Target, an ATPase with chaperone activity from Betaproteobacteria: MSDDCQIFVPPSFVALFVAPGRIKPTAAREHIAERYELCEDLAQMLLETARTQRWSLGITTADTLERIARGLPVSGLDLSEAETRWVMTRLAELLGPGD

Starting antibody Fv: VH: EVQLVESGGGLVQPGGSLRLSCAASGFTLSDFPINWVRQAPGKGLEWVGEIRTFMGSITTHYAESVKGRFTISRDDSKNSLYLQMNSLKTEDTAVYYCARLPENSKMLGGGEENEGPWGQGTTVTVSS VL: DIVMTQTPLSLSVTPGQPASISCKSSQSIVGWTGRTYLNWVLQKPGQSPQRLIYEVSKRASGVPDRFSGSGSGTDFTLKISRVEAEDVGVYYCMQNGFLTTFGQGTKLEIK

Modelled complex:
């Protein structure tokens, strides 16, 4: 239970597990935290990919995000559409305005 | 100059195998999704599959009509990709193209357009 | 799977006259960044396919301005303002945002 103190799951991620018209999540707290860690780790890993592609190809931040967004659904990663959108939004935050 | 050149087409019997090659010059294959597209005689273009790099790993996808029979691979040291075709059927008879399809329209600061070439095609005939 | 449907499938045009080709996608082809992944490809007789239009309306390098693309959502149009003899061939719409799929093709001939 010590892992509960180290993991804050943002409301934006918890919302992925709340059915339309409901308040309570549809999954266990531990499951949501596990998915959050996976998605946050993925966004952090994609940050280096994004910076490398942007620099080596000489393309904009928006073009870089688009390349990653087009690759993510076909990559074989086990993400829902909602999780994919969350990861891409998070990656855009991490890159910042033009980095 | 950015180019893709296919080779390896030929005549093969049903149930046989054939390996096509696509050599790239003027760009690094692993930086872009590359597609195989085919055209049966007198018919339209049909997507066969793609290969790309995502997070340092090679990923591939296939049209349902070829899934389990065709495999796309890439040799980065030769800047080349391959289409391994197994269990060939007469309906696989076509001209096979490799192509880099559109991805970006312009580079930063008004750089060169990111235009994707098509190869000239290589013919595969599956016939008794 | 996203189906691309072209109309007409065959078109016969007098030189100097306009031509119009319609393409409809079975679902939205707008990506995460708001780009629309609609392209037009031309295959002239005896040649490999070549890029014509990308991102709905952007002409590829070397494409004359008599070619124009338009549309939004699921409905797209390629127009040729004045058809020339060199324009004969088969025109394909295709999407490449969600794997890749081609329309059936529209054969353009000169009367």
């Amino acid at each position: 239970m010590s892992d509960d103190c180290q993991i804050f799951v943002p409301p934006s991620f918890v919302a992925l597990f709340v059915a339309p018209g409901r308040i309570k999540p549809t999954a266990a707290r531990e499951h949501i935290a596990e998915r959050y860690e996976l998605c946050e780790d993925l966004a952090q890993m994609l940050l280096e990919t994004a910076r490398t592609q942007r620099w080596s190809l000489g393309i904009t931040t928006a073009d870089t995000l688009e390349r990653i967004a087009r690759g993510l659904p076909v990559s074989g990663l086990d993400l829902s559409e909602a999780e994919t959108r969350w990861v891409m939004t998070r990656l855009a935050e991490l890159l910042g305005p033009g980095d | 100059e950015v180019q893709l050149v296919e080779s390896g087409g030929g005549l093969v019997q049903p149930g046989g195998s054939l390996r096509l090659s696509c050599a790239a010059s003027g760009f690094t294959l692993s930086d872009f999704p590359i597609n195989w597209v085919r055209q049966a005689p007198g018919k339209g273009l049909e997507w066969v599959g793609e290969i790309r790099t995502f997070m340092g790993s090679i990923t591939t996808h296939y049209a349902e009509s070829v899934k389990g029979r065709f495999t796309i691979s890439r040799d980065d040291s030769k800047n080349s990709l391959y289409l391994q075709m197994n269990s060939l059927k007469t309906e696989d008879t076509a001209v096979y193209y490799c192509a880099r399809l559109p991805e970006n329209s312009k580079m930063l600061g008004g750089g060169e357009e990111n235009e994707g070439p098509w190869g000239q095609g290589t013919t595969v005939t599956v016939s008794s | 799977d996203i189906v691309m449907t072209q109309t007409p499938l065959s078109l016969s045009v007098t030189p100097g006259q306009p031509a119009s080709i319609s393409c409809k996608s079975s679902q939205s082809i707008v990506g995460w960044t708001g780009r629309t992944y609609l392209n037009w490809v031309l295959q002239k007789p005896g040649q490999s396919p070549q890029r014509l239009i990308y991102e709905v309306s952007k002409r590829a390098s070397g494409v004359p301005d008599r070619f124009s693309g338009s549309g939004s959502g699921t409905d797209f149009t390629l127009k040729i303002s004045r058809v020339e003899a060199e324009d004969v061939g088969v025109y394909y719409c295709m999407q490449n945002g969600f794997l890749t799929t081609f329309g059936q093709g529209t054969k353009l001939e000169i009367k």

The site is a mostly helical surface. Target Asp63, Glu66, Arg67 and Arg70 form a charged stretch, while Leu42, Met45, Leu46, Ile68 and Leu72 make a hydrophobic patch. Loops around target Ile59 and Val74 extend the site, as does the helix bearing Arg85, Met88 and Thr89.

Residues are numbered sequentially along each chain, without an antibody numbering scheme. All structures and effects on binding are computed, and none has been tested by experiment. Each round mutates the running best, initially the starting design.

## Round 1: heavy-chain D31K

Q: Heavy-chain Asp31 rests against target Leu57 and forms a backbone hydrogen bond to target Arg67. What does lysine do here?

A: The variant ranks worse, and Asp31 stays. No reliable bound structure emerges, but a plausible cause is the positive charge brought near target Arg67.

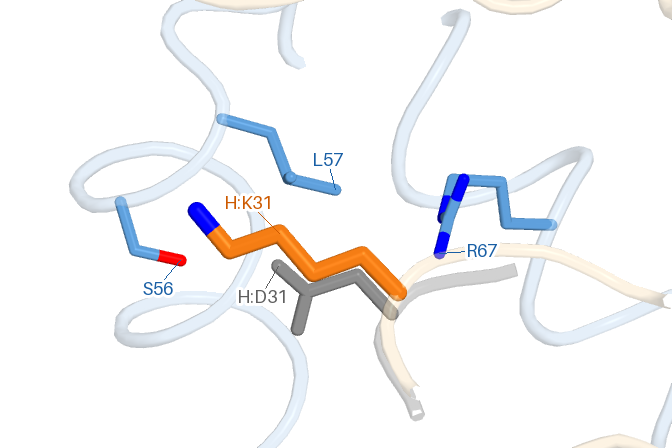
Heavy-chain D31K near target Ser56, Leu57 and Arg67, with the old side chain gray, the new one orange and target residues blue. These views use one predicted model apiece and draw its polar contacts as dashes; the text follows the consensus of the predictions, so the two can differ.

## Round 2: heavy-chain F32R

Q: Heavy-chain Phe32 only grazes target Arg67. How does arginine compare?

A: The predicted effect is negative, and the mutation is dropped. The antibody's placement becomes uncertain. The ring may support its own loop in a way that a flexible, charged side chain cannot.

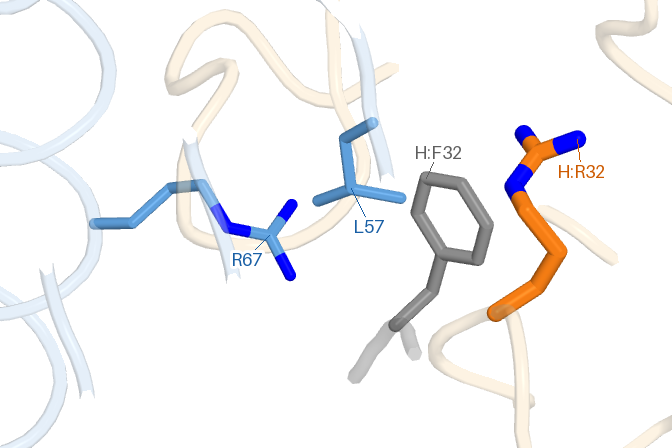
Heavy-chain F32R beside target Leu57 and Arg67.

## Round 3: heavy-chain F54H

Q: Heavy-chain Phe54, in CDR-H2, nestles among target Leu46, Ile68, Gly71, Leu72 and Ser75. What happens with histidine?

A: It underperforms in silico, so Phe54 remains. There is no dependable pose to inspect, but a smaller, polar ring probably suits this hydrophobic patch less well.

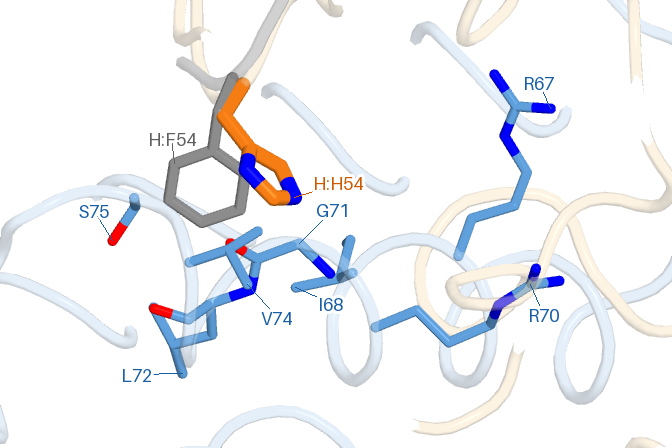
Heavy-chain F54H among target Ile68, Gly71, Leu72 and Ser75.

## Round 4: light-chain R35I

Q: Light-chain Arg35, in CDR-L1, forms a salt bridge with target Asp63 and lies against target Glu66. How does isoleucine fare?

A: It ranks lower and is set aside. The complex cannot be modeled with confidence. Isoleucine cannot form a salt bridge, which likely leaves this acidic spot short of a partner.

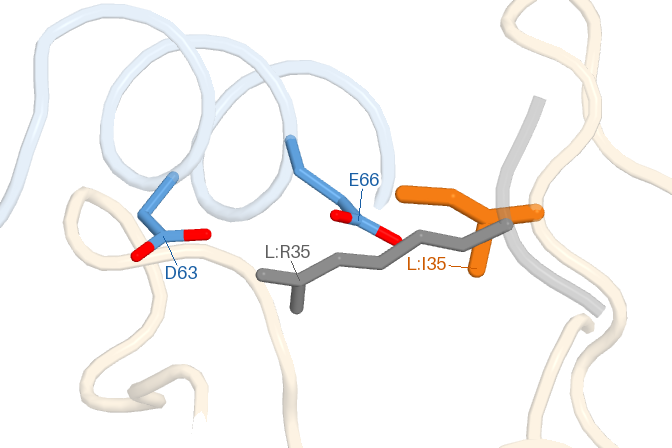
Light-chain R35I facing target Asp63 and Glu66.

## Round 5: heavy-chain S105L

Q: Heavy-chain Ser105, in CDR-H3, makes no consistent contact with the target. What follows from a change to leucine?

A: The variant ranks far better and becomes the running best. Leu105 lies against target Ile59 and Arg67. Nearby, heavy-chain Glu103 gains a salt bridge with target Arg70, and heavy-chain Lys106 gains backbone hydrogen bonds to target Thr60 and Asp63. Light-chain Trp32 loses contact with target Leu65. The leucine probably anchors the loop on nonpolar surface, positioning its neighbors for polar bonds.

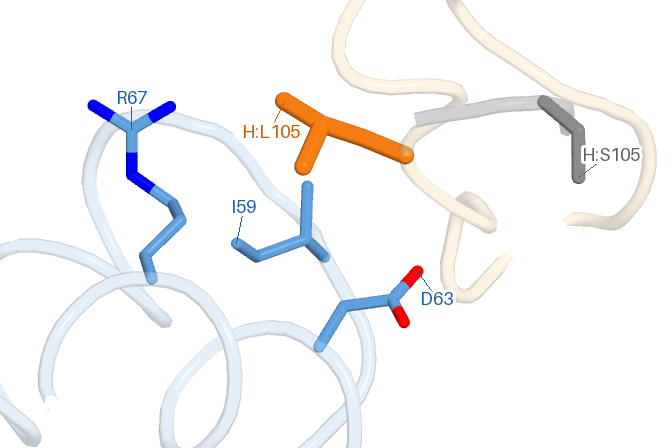
Heavy-chain S105L with target Ile59, Asp63 and Arg67.

## Round 6: light-chain R35K

Q: Light-chain Arg35 still pairs with target Asp63. What is the effect of lysine?

A: The predicted effect is positive, and R35K joins S105L in the running best. The salt bridge persists and heavy-chain Leu105 now also touches target Asp63, although heavy-chain Arg52 comes near the like-charged target Arg70. Taken with R35I, this suggests that positive charge matters here and that lysine's smaller tip fits more easily.

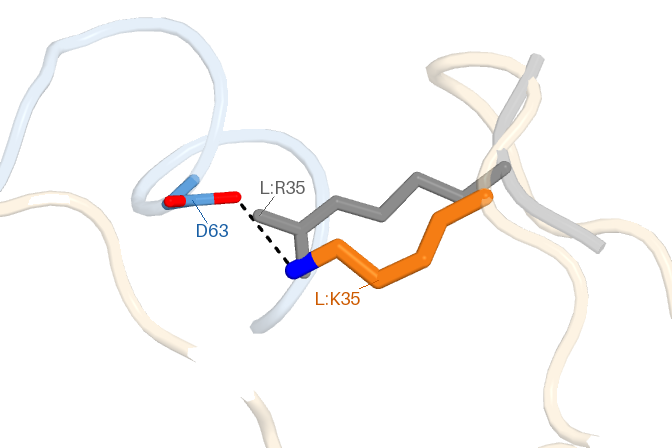
Light-chain R35K opposite target Asp63.

## Round 7: light-chain G97L

Q: Light-chain Gly97, in CDR-L3, just brushes target Arg70. How does leucine rank?

A: It ranks higher and is carried forward. Leu97 makes a backbone hydrogen bond to target Arg70, and light-chain Phe98 settles against target Arg70 and Pro73. Heavy-chain Arg52 no longer crowds that arginine. Because the gains involve the backbone and a neighbor, leucine may act by shaping a loop that glycine leaves flexible.

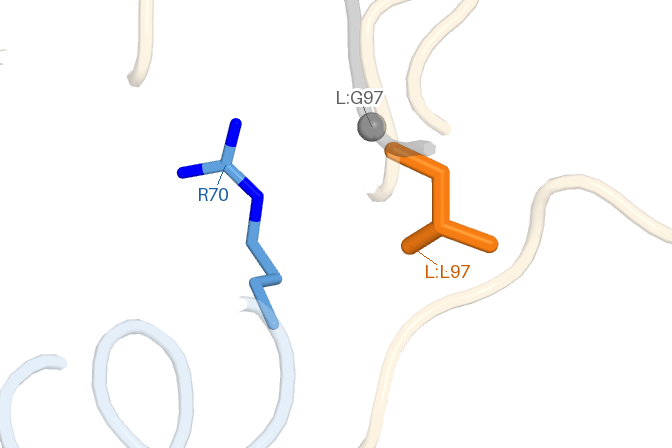
Light-chain G97L beside target Arg70.

## Round 8: heavy-chain L108I

Q: Heavy-chain Leu108 bonds backbone to backbone with target Gly58 and contacts target Gly58, Ile59, Thr60 and Asp99. What does isoleucine change?

A: The rank is about the same, and Leu108 stays. The hydrogen bond survives, while contacts with target Thr60 and Asp99 disappear, as does that between heavy-chain Met107 and target Ile59. Those contacts appear to contribute little.

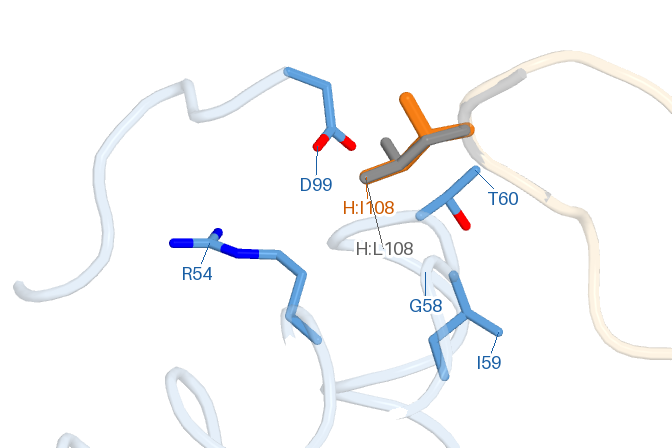
Heavy-chain L108I near target Gly58, Ile59, Thr60 and Asp99.

## Round 9: heavy-chain K106H

Q: Heavy-chain Lys106 uses its backbone to hydrogen-bond with target Thr60 and Asp63. How does histidine compare?

A: The predicted effect is roughly neutral, so Lys106 is retained. Histidine keeps both bonds and adds packing and another hydrogen bond with target Asp63. The added bond may only repay the cost of displacing water.

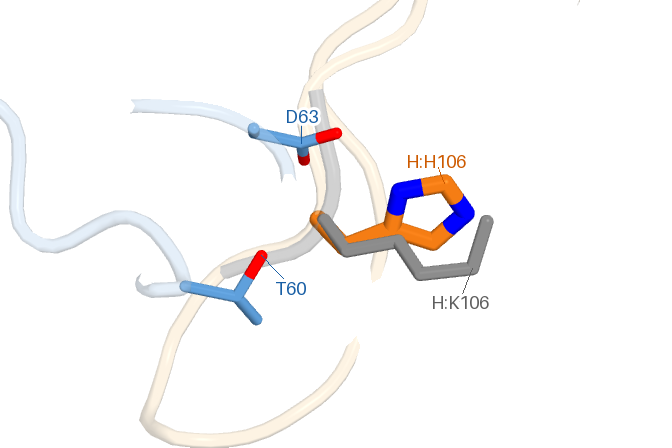
Heavy-chain K106H with target Thr60 and Asp63.

## Round 10: heavy-chain E103R

Q: Heavy-chain Glu103 forms salt bridges with target Arg67 and Arg70. What happens when it becomes arginine?

A: The variant is far inferior by the score and is discarded. It yields no trustworthy pose. Reversing the charge presumably turns attraction to these arginines into repulsion.

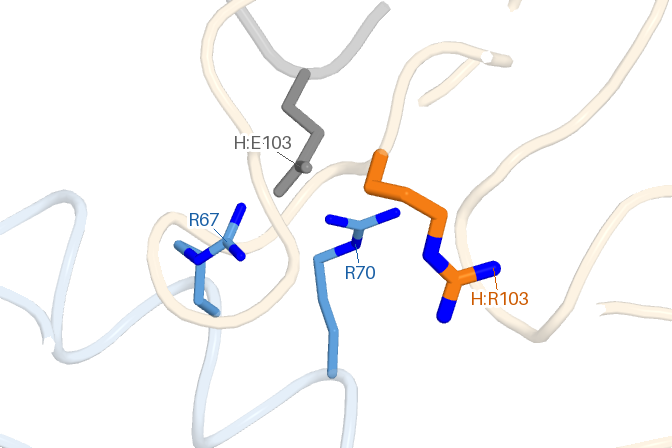
Heavy-chain E103R facing target Arg67 and Arg70.

## Round 11: heavy-chain N104Y

Q: Heavy-chain Asn104 now has only marginal contact with target Asp63. What does tyrosine do?

A: It ranks worse, and Asn104 stays. Tyrosine touches target Asp63 just as faintly, so the contacts do not explain the result.

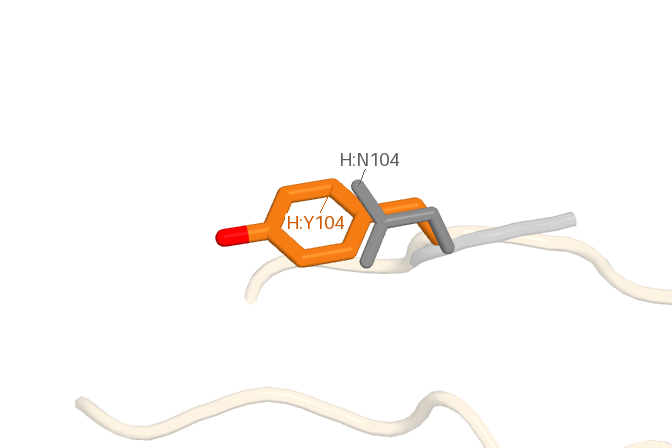
Heavy-chain N104Y, with no target residue near enough to draw.

## Round 12: heavy-chain L108F

Q: Heavy-chain Leu108 lies along target Gly58, Ile59, Thr60 and Asp99. How does phenylalanine fare?

A: It ranks about level with the running best, which is unchanged. Phe108 touches only target Gly58 and keeps the backbone bond, while light-chain Trp32 regains target Leu65. As with isoleucine, the backbone seems to matter more than the hydrophobic side chain's shape.

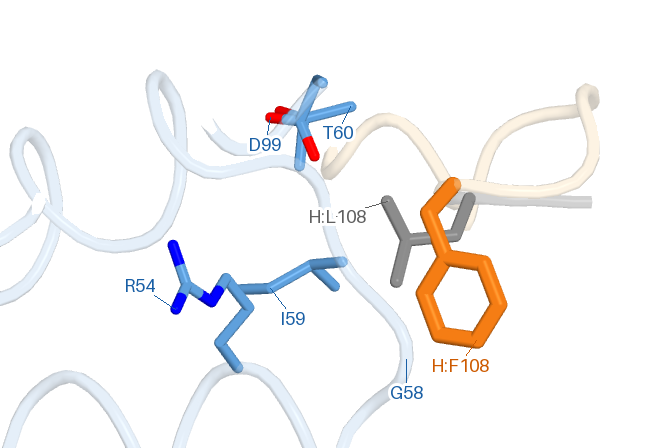
Heavy-chain L108F near target Gly58, Ile59, Thr60 and Asp99.

## Round 13: light-chain G31K

Q: Light-chain Gly31 lightly touches target Glu66. What is the effect of lysine?

A: The predicted effect is strongly negative, and Gly31 remains. Despite the nearby acid, no convincing complex forms in the model. There may be no room for a side chain, or CDR-L1 may need a backbone shape that favors glycine.

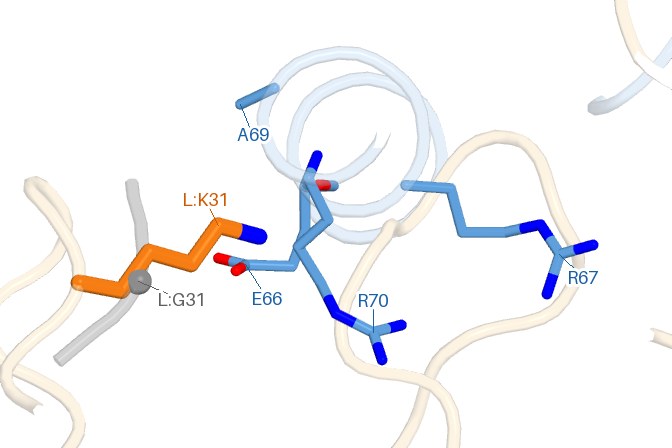
Light-chain G31K beside target Glu66, Arg67, Ala69 and Arg70.

## Round 14: light-chain W32G

Q: Light-chain Trp32 contacts target Ala69, Arg85, Met88 and Thr89, with a backbone hydrogen bond to target Glu66. How does glycine rank?

A: Far lower, so Trp32 is kept. The binding pose is left unresolved. Removing the broad ring probably forfeits its packing across the target helices and may also loosen the loop.

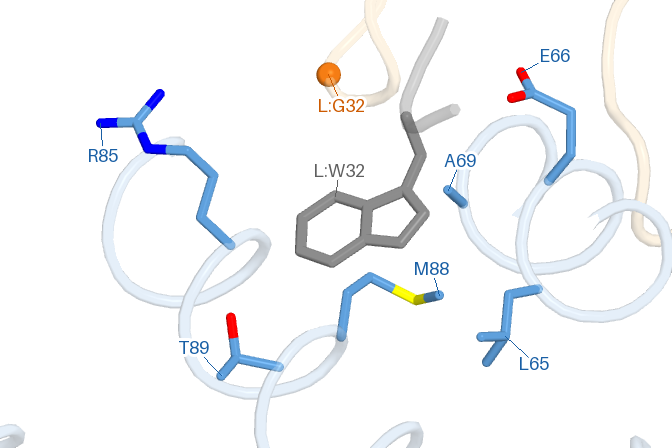
Light-chain W32G among target Glu66, Ala69, Arg85, Met88 and Thr89.

## Round 15: heavy-chain F32E

Q: In the running best, heavy-chain Phe32 leans on target Leu57. What happens with glutamate?

A: It underperforms in silico and is not kept. Glu32 leaves target Leu57 and scarcely reaches target Arg67, although heavy-chain Glu103 gains packing against that arginine. Since both charges rank worse here, loss of the hydrophobic ring is the likelier cause.

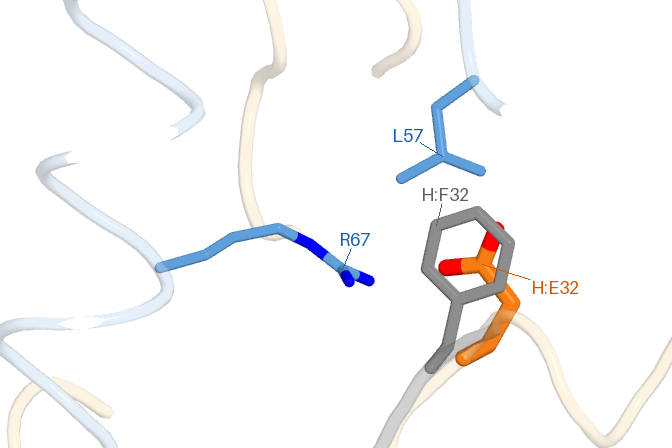
Heavy-chain F32E beside target Leu57 and Arg67.

## Round 16: heavy-chain D31L

Q: Heavy-chain Asp31 still touches target Leu57 and bonds through its backbone to target Arg67. What does leucine change?

A: The two are comparable by the score, and Asp31 stays. Both interactions persist, though heavy-chain Met107 loses target Ile59. The negative charge appears dispensable.

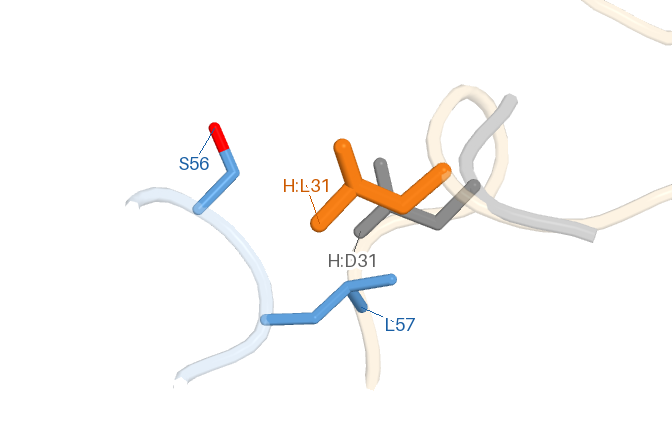
Heavy-chain D31L near target Ser56 and Leu57.

## Round 17: heavy-chain D31S

Q: How does serine compare with heavy-chain Asp31, next to target Leu57 and Arg67?

A: It ranks about the same and is not adopted. Serine gives up target Leu57 but holds the backbone bond to target Arg67. The position seems tolerant, with lysine probably penalized for its charge.

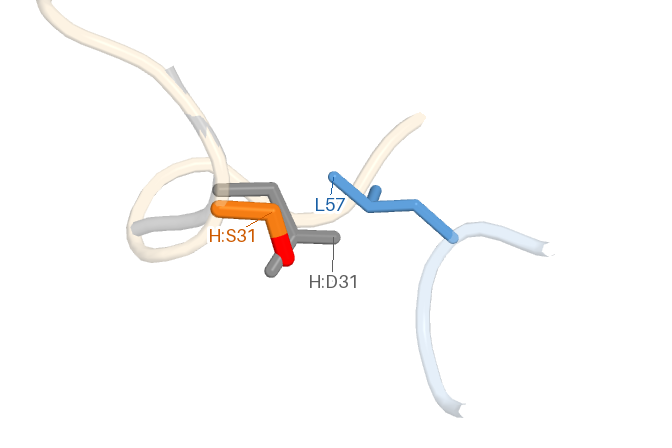
Heavy-chain D31S near target Leu57.

## Round 18: light-chain G31R

Q: Light-chain Gly31 sits just within reach of target Glu66. What does arginine do?

A: It ranks far worse, leaving the running best unchanged. As with lysine, the model finds no secure pose. Both residues are long and positive, so crowding, backbone strain and repulsion from target arginines cannot be told apart.

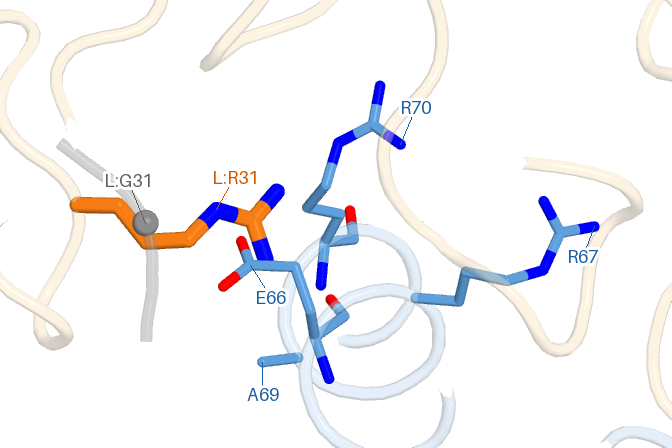
Light-chain G31R beside target Glu66, Arg67, Ala69 and Arg70.

## The overall best

The best design carries heavy-chain S105L with light-chain R35K and G97L. It ranks far better than the start, and its interface is predicted with confidence.

Final sequence: VH: EVQLVESGGGLVQPGGSLRLSCAASGFTLSDFPINWVRQAPGKGLEWVGEIRTFMGSITTHYAESVKGRFTISRDDSKNSLYLQMNSLKTEDTAVYYCARLPENLKMLGGGEENEGPWGQGTTVTVSS VL: DIVMTQTPLSLSVTPGQPASISCKSSQSIVGWTGKTYLNWVLQKPGQSPQRLIYEVSKRASGVPDRFSGSGSGTDFTLKISRVEAEDVGVYYCMQNLFLTTFGQGTKLEIK

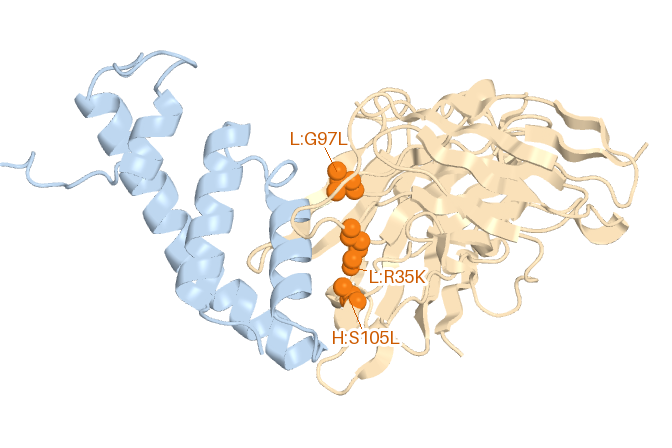
The whole final complex, with the target pale blue, the antibody pale orange and side chains that differ from the start as orange spheres.

## What this target wants

Along the charged helix, the predictions favor complementary charges: an acid at heavy-chain 103 for target Arg67 and Arg70, and a base at light-chain 35, preferably lysine, for target Asp63. Light-chain Thr33 and Tyr37 hydrogen-bond to target Glu66 in the model, though neither is varied.

Around these, the predictions favor hydrophobic bulk: heavy-chain Leu105 against target Ile59 and Arg67, heavy-chain Phe54 on target Ile68 and Leu72, heavy-chain Phe32 by target Leu57, and light-chain Trp32 over target Met88 and Thr89. Leucine is preferred to glycine at light-chain 97, perhaps for loop shape. Heavy-chain 31, 106 and 108 bond through their backbones and accept some variation.

The changes to avoid, by these predictions, are positive charge at heavy-chain 31 or 103, either charge at heavy-chain 32, histidine at heavy-chain 54 and tyrosine at heavy-chain 104. In the light chain, they are a long basic residue in place of Gly31, removal of the Trp32 ring and loss of the charge at position 35.